The target was an NAD(P)-binding protein from Polyporales.

Target sequence: MSLPLAGRDAIVTGSSRGIGAVIVKRLASQGANVAINYVASAAVAQSVADEINAKGAGKAITVQADVSSLAGYQKLVDAALAGFGRIDSLVLSAGYTEYGALKDITEQEYEKHFDTNVKGPLFLTQAAAPHLKPGSKVVLFSSSLTHGSTLSPNTILYVASKGAVEQISRALAKDLGARGINVKTVAPGPIDTDLFRRGSTEQQIAFFESIHPQKRLGQAEEVSNLVQFLVSDGASWINGQTIRVNGGYVI

Starting minibinder: KSEYEEFQEEFEEWLERMKKVREEDEDGDDAFDAAIVMEQLAEMWDAMQAAFMDGGNGNFRFRRR

Structure prediction before any mutation:
Amino acid sequence: MSLPLAGRDAIVTGSSRGIGAVIVKRLASQGANVAINYVASAAVAQSVADEINAKGAGKAITVQADVSSLAGYQKLVDAALAGFGRIDSLVLSAGYTEYGALKDITEQEYEKHFDTNVKGPLFLTQAAAPHLKPGSKVVLFSSSLTHGSTLSPNTILYVASKGAVEQISRALAKDLGARGINVKTVAPGPIDTDLFRRGSTEQQIAFFESIHPQKRLGQAEEVSNLVQFLVSDGASWINGQTIRVNGGYVI
Amino acid sequence: KSEYEEFQEEFEEWLERMKKVREEDEDGDDAFDAAIVMEQLAEMWDAMQAAFMDGGNGNFRFRRR
């Protein structure tokens, strides 16, 4: 019996570490070939690829590309086509934020947020679209912050950029839907990551756990499990939707 | 120092610690995880302010989500 994602060829942006690395490992474990995107850390990306390739369920390649620029979008598409001969799944998990209230916002931070979070997913999808066939899947990433009523004043640019992604997703779903291509968005809530653990005390972690309905944070695997389903044929009727995966933290 | 000032200091220390941990990483995909932590910091701040406004007794009628 073939693996669930056998025959799928995926680009996963921002996938050398963190949640993106968990996603690319999950998809490959299910038989997908994956292009691992990184910006600066070649050795980290290669370590993820080596782990995947040693297991042999799916194939991994690494691609250095700045997915906030036009040259980077095309480089990533070209490398995936050269490595696999096709592309049928985009998982656009690269993102950026920086803490800042209105008085601290600069043009440079505005551009960084929007170039990474909005321009990148839009134009990478545009660059890949000529190569997508019926049954292809595009997964964009938003945040549960876009729907919550509790909102830090320090998230102005981030929330705005993720709101734009959600609206772009709806319109892209209409455009590409005529070609049998789905576009959908995943909106995580709090996730128990290495970055969170390294930057937080035991008391801070316990507090965050206590404010969730289930008294814990989500795990990166709980995001990757949803992504695996969303890129599969079984998810073909999910189109233009934003799916919050946050344990009920924000509803 | 008031309890409020102590919470402000803890928040600022947490933020500084997160910035330092983030700067030690060499690629940009960790920004997604960092945004999630910043949301969590904001929720902590909001919960503690609610406790102080509700008379400081810890009865969170909790506008929490």

All structures and effects on binding here were computed, so treat them as plausible estimates rather than measurements.

The first step combined p.Val21Asp and p.Glu26His. Val21, in the binder's first helix, rested against target Leu195 and Arg198, while Glu26, in the following loop, only grazed target Arg17, Ala40 and Ser41. With both edits made, the binder was predicted to grip more loosely than the starting design, and the pair was dropped. The variant could not be placed reliably. Putting a charge beside a leucine may have been costly, but either edit could have been responsible.

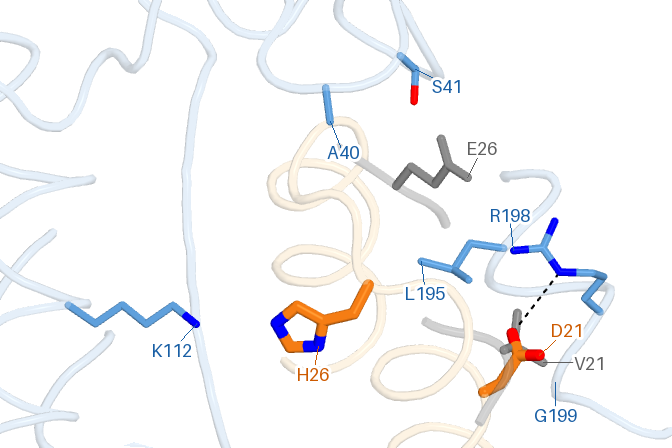
The p.Val21Asp and p.Glu26His edits, with old side chains in gray, new ones in orange, and target residues including Ala40, Leu195 and Arg198 in blue. Here and below, any dashes link polar atoms that lie close in one sampled model; the text counts only contacts that most of the models share.

The second step was p.Gly28Asp, at a binder loop position with no lasting target contact. The predicted effect was neither stronger nor weaker binding, so glycine stayed. The aspartate found no steady partner either, which may explain the indifference. Elsewhere, binder Trp14 picked up target Phe196, while binder Asp27 and Asp33 lost their packing against target Ser41 and Thr193, respectively.

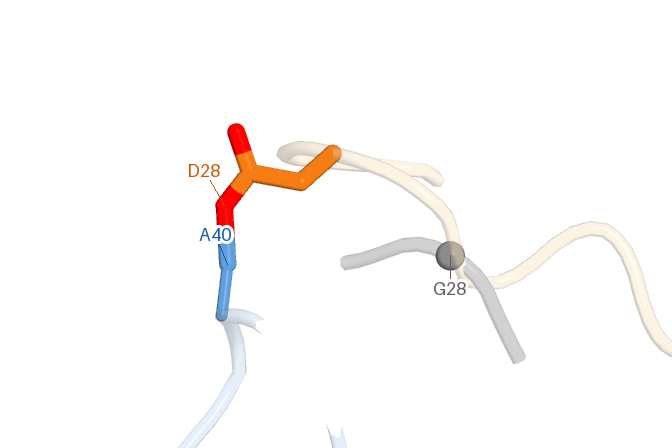
The p.Gly28Asp edit near target Ala40, with the old binder superimposed on the new pose.

Next came p.Gln40Trp in the binder's second helix, where glutamine lay against target Pro190, Phe196 and Phe208. Modelled binding was about level with the best design so far, and the edit was not kept. An aromatic ring might seem suited to such nonpolar neighbours, but there was no trustworthy pose to show what it did there.

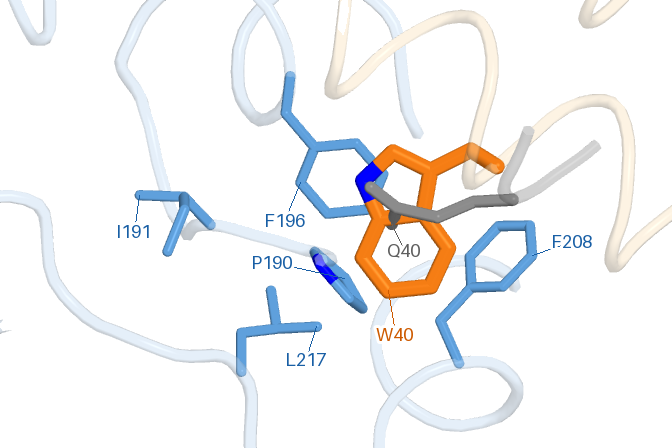
The p.Gln40Trp edit among target Pro190, Phe196, Phe208 and Leu217.

Step four, p.Ile36Ser, put a small polar side chain in place of a second-helix isoleucine that touched target Pro190 and Ile191. The predicted outcome was essentially no change in affinity, and isoleucine was retained. The serine's contacts were uncertain, leaving it unexplained why giving up nonpolar surface made so little difference.

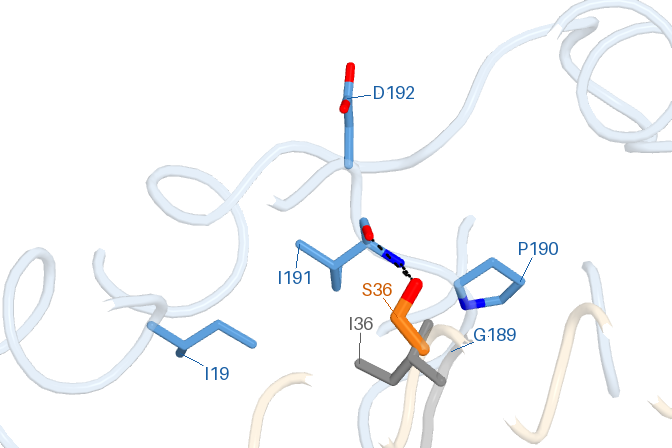
The p.Ile36Ser edit beside target Ile19, Pro190 and Ile191.

Step five was p.Arg17Lys. The binder's Arg17, in the first helix, leaned on target Gly199 and hydrogen-bonded to its backbone and to target Gln204. With lysine there, the binder was expected to hold on about as tightly as before, so the starting design remained the best so far. Keeping a long, positive side chain may have been enough, though no dependable pose supported that idea.

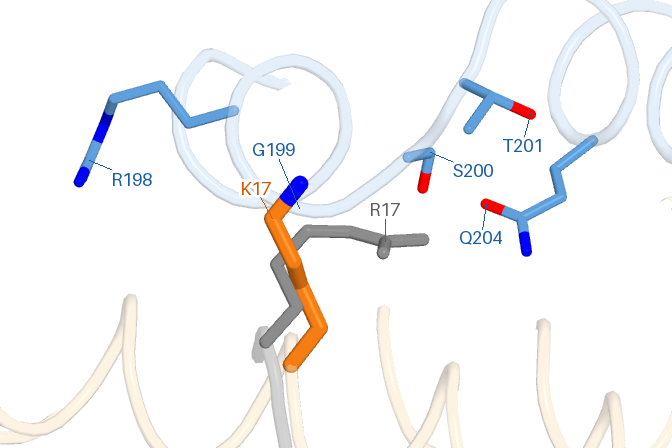
The p.Arg17Lys edit with target Gly199, Ser200 and Gln204.

Step six paired p.Trp14His with p.Val21Leu, both in the first helix. The tryptophan had hydrogen-bonded to target Ser200 and sat against Ser200, Gln204 and Phe208, and the valine had touched target Leu195 and Arg198. The computed effect was much stronger binding, and both edits were carried forward.

Binder His14 gave up target Phe208 but hydrogen-bonded to Ser200, Gln204 and the Gly199 backbone, while binder Leu21 rested on target Arg198. Other contacts shifted too: binder Glu39 gained a hydrogen bond to target Tyr158, for instance, and binder Met44 reached target Gln204. A compact ring that can both donate and accept hydrogen bonds plausibly suited this polar patch better than tryptophan, but the gain belonged to the pair.

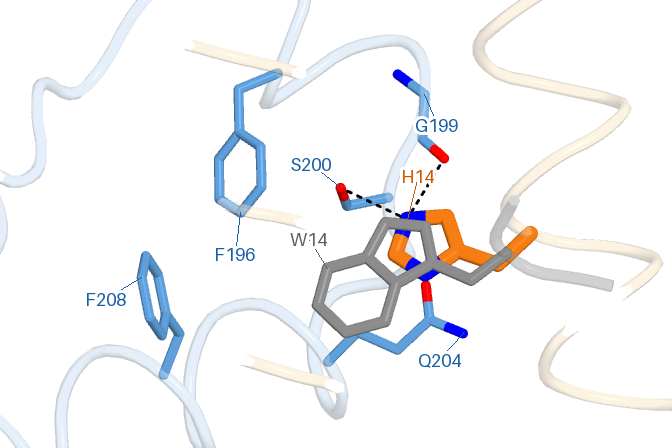
The p.Trp14His edit with target Gly199, Ser200, Gln204 and Phe208.

Step seven tried p.Asp30Asn in the loop. In the best design so far, binder Asp30 touched target Thr116 and formed a backbone-to-backbone hydrogen bond with target Gly95. Against that design, predicted binding was much the same, and the edit was set aside. Asparagine kept the backbone bond and touched target Val39 instead of Thr116, suggesting that the negative charge contributed little.

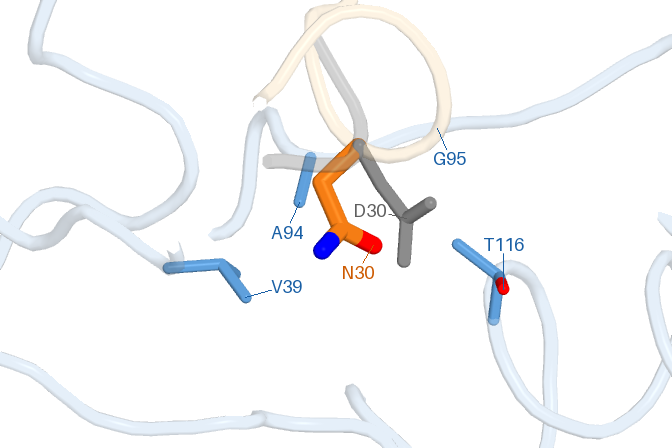
The p.Asp30Asn edit near target Val39, Gly95 and Thr116.

Step eight was p.Met44Arg, at a second-helix methionine nestled against target Gln204, Phe207 and Phe208. The prediction was a large loss of affinity, so methionine stayed. No reliable pose emerged, but a flexible, nonpolar side chain probably suited the neighbouring phenylalanines better than a charged group that is costly to remove from water.

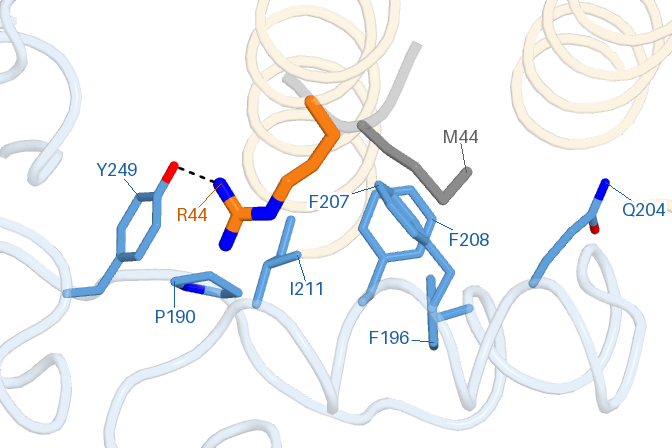
The p.Met44Arg edit beside target Gln204, Phe207 and Phe208.

Step nine, p.Asp30Ile, returned to the loop aspartate that contacted target Gly95 and Thr116. Once it was made, the binder was predicted to grip more tightly than the best design so far, and Ile30 was adopted. It preserved the backbone bond to target Gly95 and fitted against Ala94 as well as Thr116. Since removing the charge with asparagine had done little, added nonpolar packing was the likelier explanation.

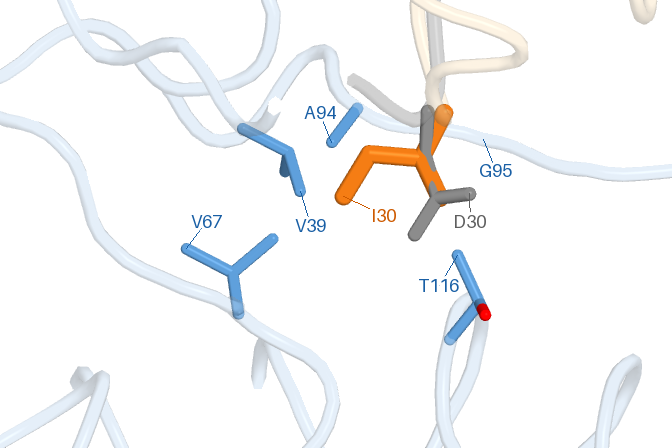
The p.Asp30Ile edit with target Ala94, Gly95 and Thr116.

Step ten combined p.Asp33Thr and p.Ala47Val in the second helix. The aspartate had been tucked against target Gly18, Ile19 and Thr193, with a hydrogen bond to the Ile19 backbone, and the alanine had touched target Phe207. The predicted effect was far weaker binding, and neither edit was kept. The pose was too uncertain to interpret. Threonine may have been a poor substitute for a carboxylate facing the backbone, or valine, which is bulkier than alanine and less comfortable in helices, may have fitted badly.

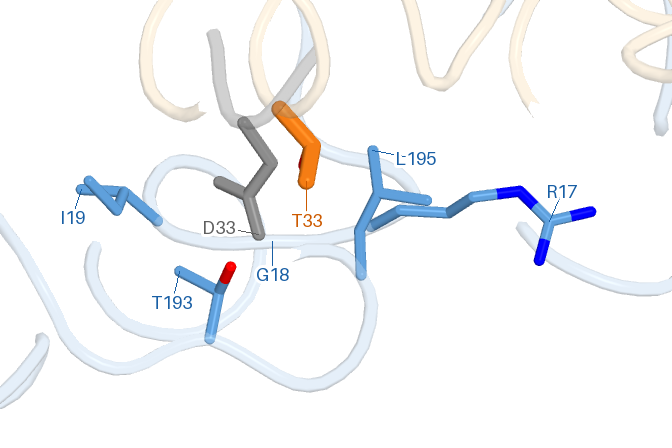
The p.Asp33Thr edit near target Gly18, Ile19 and Thr193.

Step eleven was p.His14Asn, replacing the histidine that lay against target Ser200 and Gln204 and hydrogen-bonded to both and to the Gly199 backbone. In modelled binding, this was a large regression from the best design so far, and histidine stayed. Asparagine kept only the bond to target Gln204. Binder Asp25 also lost its salt bridge to target Arg198, and binder Asp33 its packing against target Ile19. Polarity alone was apparently insufficient: histidine seemed to have the reach and geometry to link this patch more fully than either asparagine or tryptophan.

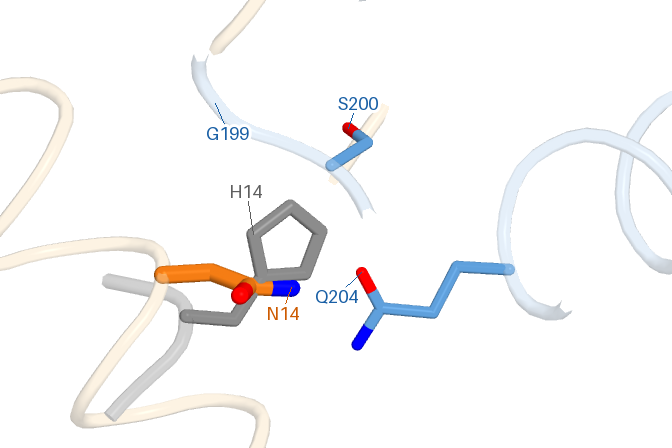
The p.His14Asn edit with target Gly199, Ser200 and Gln204.

Step twelve introduced p.Glu43Pro in the second helix. The glutamate had touched target Leu145 and hydrogen-bonded to target Tyr249 and the Ser152 backbone. The predicted outcome was a steep drop in affinity, and the edit was discarded. The new contacts could not be established. Proline cannot make those side-chain bonds and lacks the backbone NH that a helix relies on, so it may have disturbed the whole binding helix.

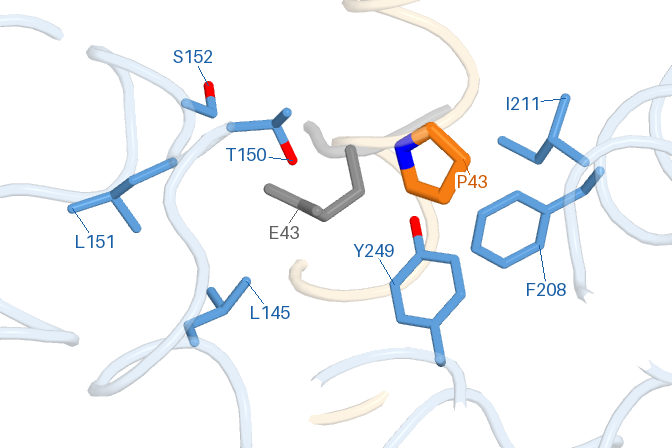
The p.Glu43Pro variant overlaid on the earlier design's pose, near target Leu145, Ser152 and Tyr249.

Step thirteen repeated p.Gly28Asp on the updated binder, where the glycine still had no stable partner. The expected grip was about as tight as that of the best design so far, and glycine again stayed. This time the aspartate lay against target Tyr38 and Val39 and hydrogen-bonded to the backbone of Val39, Ala40 and Ser41. Those contacts did not explain the flat result, though the cost of stripping water from a carboxylate might have offset them.

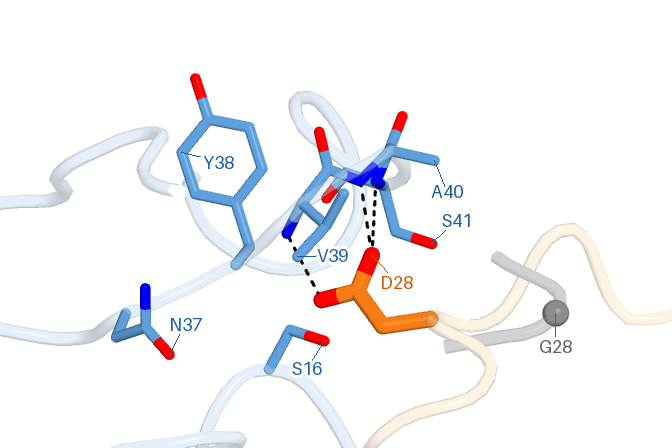
The p.Gly28Asp edit beside target Tyr38, Val39, Ala40 and Ser41, with the old binder superimposed on the new pose.

Step fourteen joined p.Ala35Met with p.Gln40Trp in the second helix. The alanine had sat against target Tyr96 and Tyr158. The glutamine touched target Pro190, Phe196 and Phe208 and by now also hydrogen-bonded to the Ile191 backbone. The computed effect was much weaker binding, and both edits were dropped.

Binder Met35 contacted target Thr97, Tyr158 and Lys162, while binder Trp40 added target Leu217 but lost the backbone bond. Binder Met18, Glu43 and Met44 lost contact with target Phe196, Leu145 and Gln204, respectively, although new contacts appeared elsewhere. The combined bulk may have shifted how the binder sat. Tryptophan alone had been neutral, but on a different background, so methionine could not be singled out.

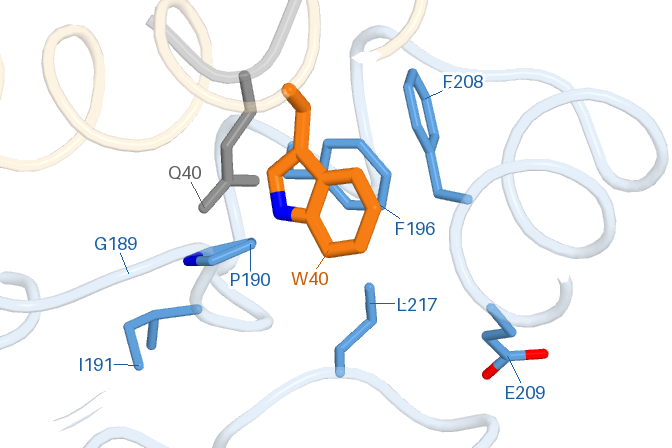
The p.Gln40Trp edit with target Pro190, Ile191, Phe196, Phe208 and Leu217.

Step fifteen brought p.Met18Ile and p.Asp27Met. In the first helix, Met18 had stretched across target Leu195, Phe196 and Gly199. In the loop, Asp27 had hydrogen-bonded to target Ser16 and touched Ser41. Predicted binding fell behind the best design so far, and the pair was not kept. Isoleucine reached only target Gly199, and the new methionine had no consistent partner. Either the lost nonpolar coverage or the lost loop bond could have mattered, and a new contact between binder Phe60 and target Phe207 evidently did not compensate.

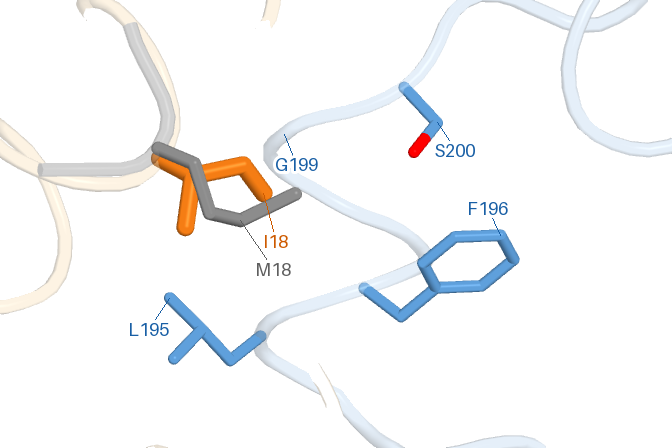
The p.Met18Ile edit near target Leu195, Phe196 and Gly199.

Step sixteen was p.Glu39Val. This second-helix glutamate had hydrogen-bonded to target Ser143 and Tyr158 while resting against Leu145 and Tyr158. The predicted outcome was a gain of affinity, and the edit was kept. Valine retained the packing without the hydrogen bonds. Binder Asp29 and Phe60 gained contacts with target Lys112 and Phe207, respectively, while losses included the hydrogen bond from binder Glu43 to target Tyr249. Perhaps the glutamate's bonds had never repaid the cost of holding a charge against a largely nonpolar surface.

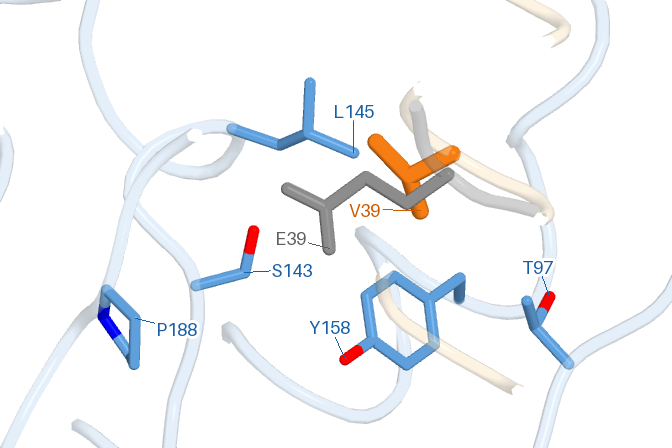
The p.Glu39Val edit with target Ser143, Leu145 and Tyr158.

The best design overall carried p.Trp14His, p.Val21Leu, p.Asp30Ile and p.Glu39Val, and was predicted to bind far better than the starting one, with a confidently modelled interface.

Final sequence: KSEYEEFQEEFEEHLERMKKLREEDEDGDIAFDAAIVMVQLAEMWDAMQAAFMDGGNGNFRFRRR

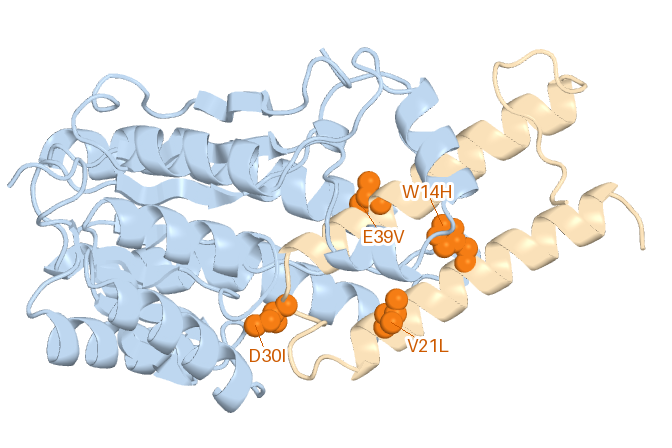
The whole final complex, with the target in pale blue, the binder in pale orange and the side chains that differ from the start as orange spheres.

For a binder to this target, the predictions favored histidine at position 14, hydrogen-bonding to target Gly199, Ser200 and Gln204. Leucine at 21, beside target Leu195 and Arg198, came with it but was never tested alone. They also favored branched nonpolar side chains over acids at 30, whose backbone paired with target Gly95, and at 39, facing target Leu145 and Tyr158. Methionine at 44 was worth keeping against target Phe207 and Phe208. Paired edits argued more tentatively for keeping binder Met18, the aspartates at 27 and 33, and the small alanines at 35 and 47, while positions 17, 28 and 36 tolerated the replacements tried.

The things to avoid, by these predictions, were arginine at 44, proline at 43 within the helix, asparagine at 14, and added bulk at 35 and 40 together. Extra hydrogen bonds were no guarantee of a predicted gain, and what seemed to count was matching each side chain's size and polarity to the patch it faced.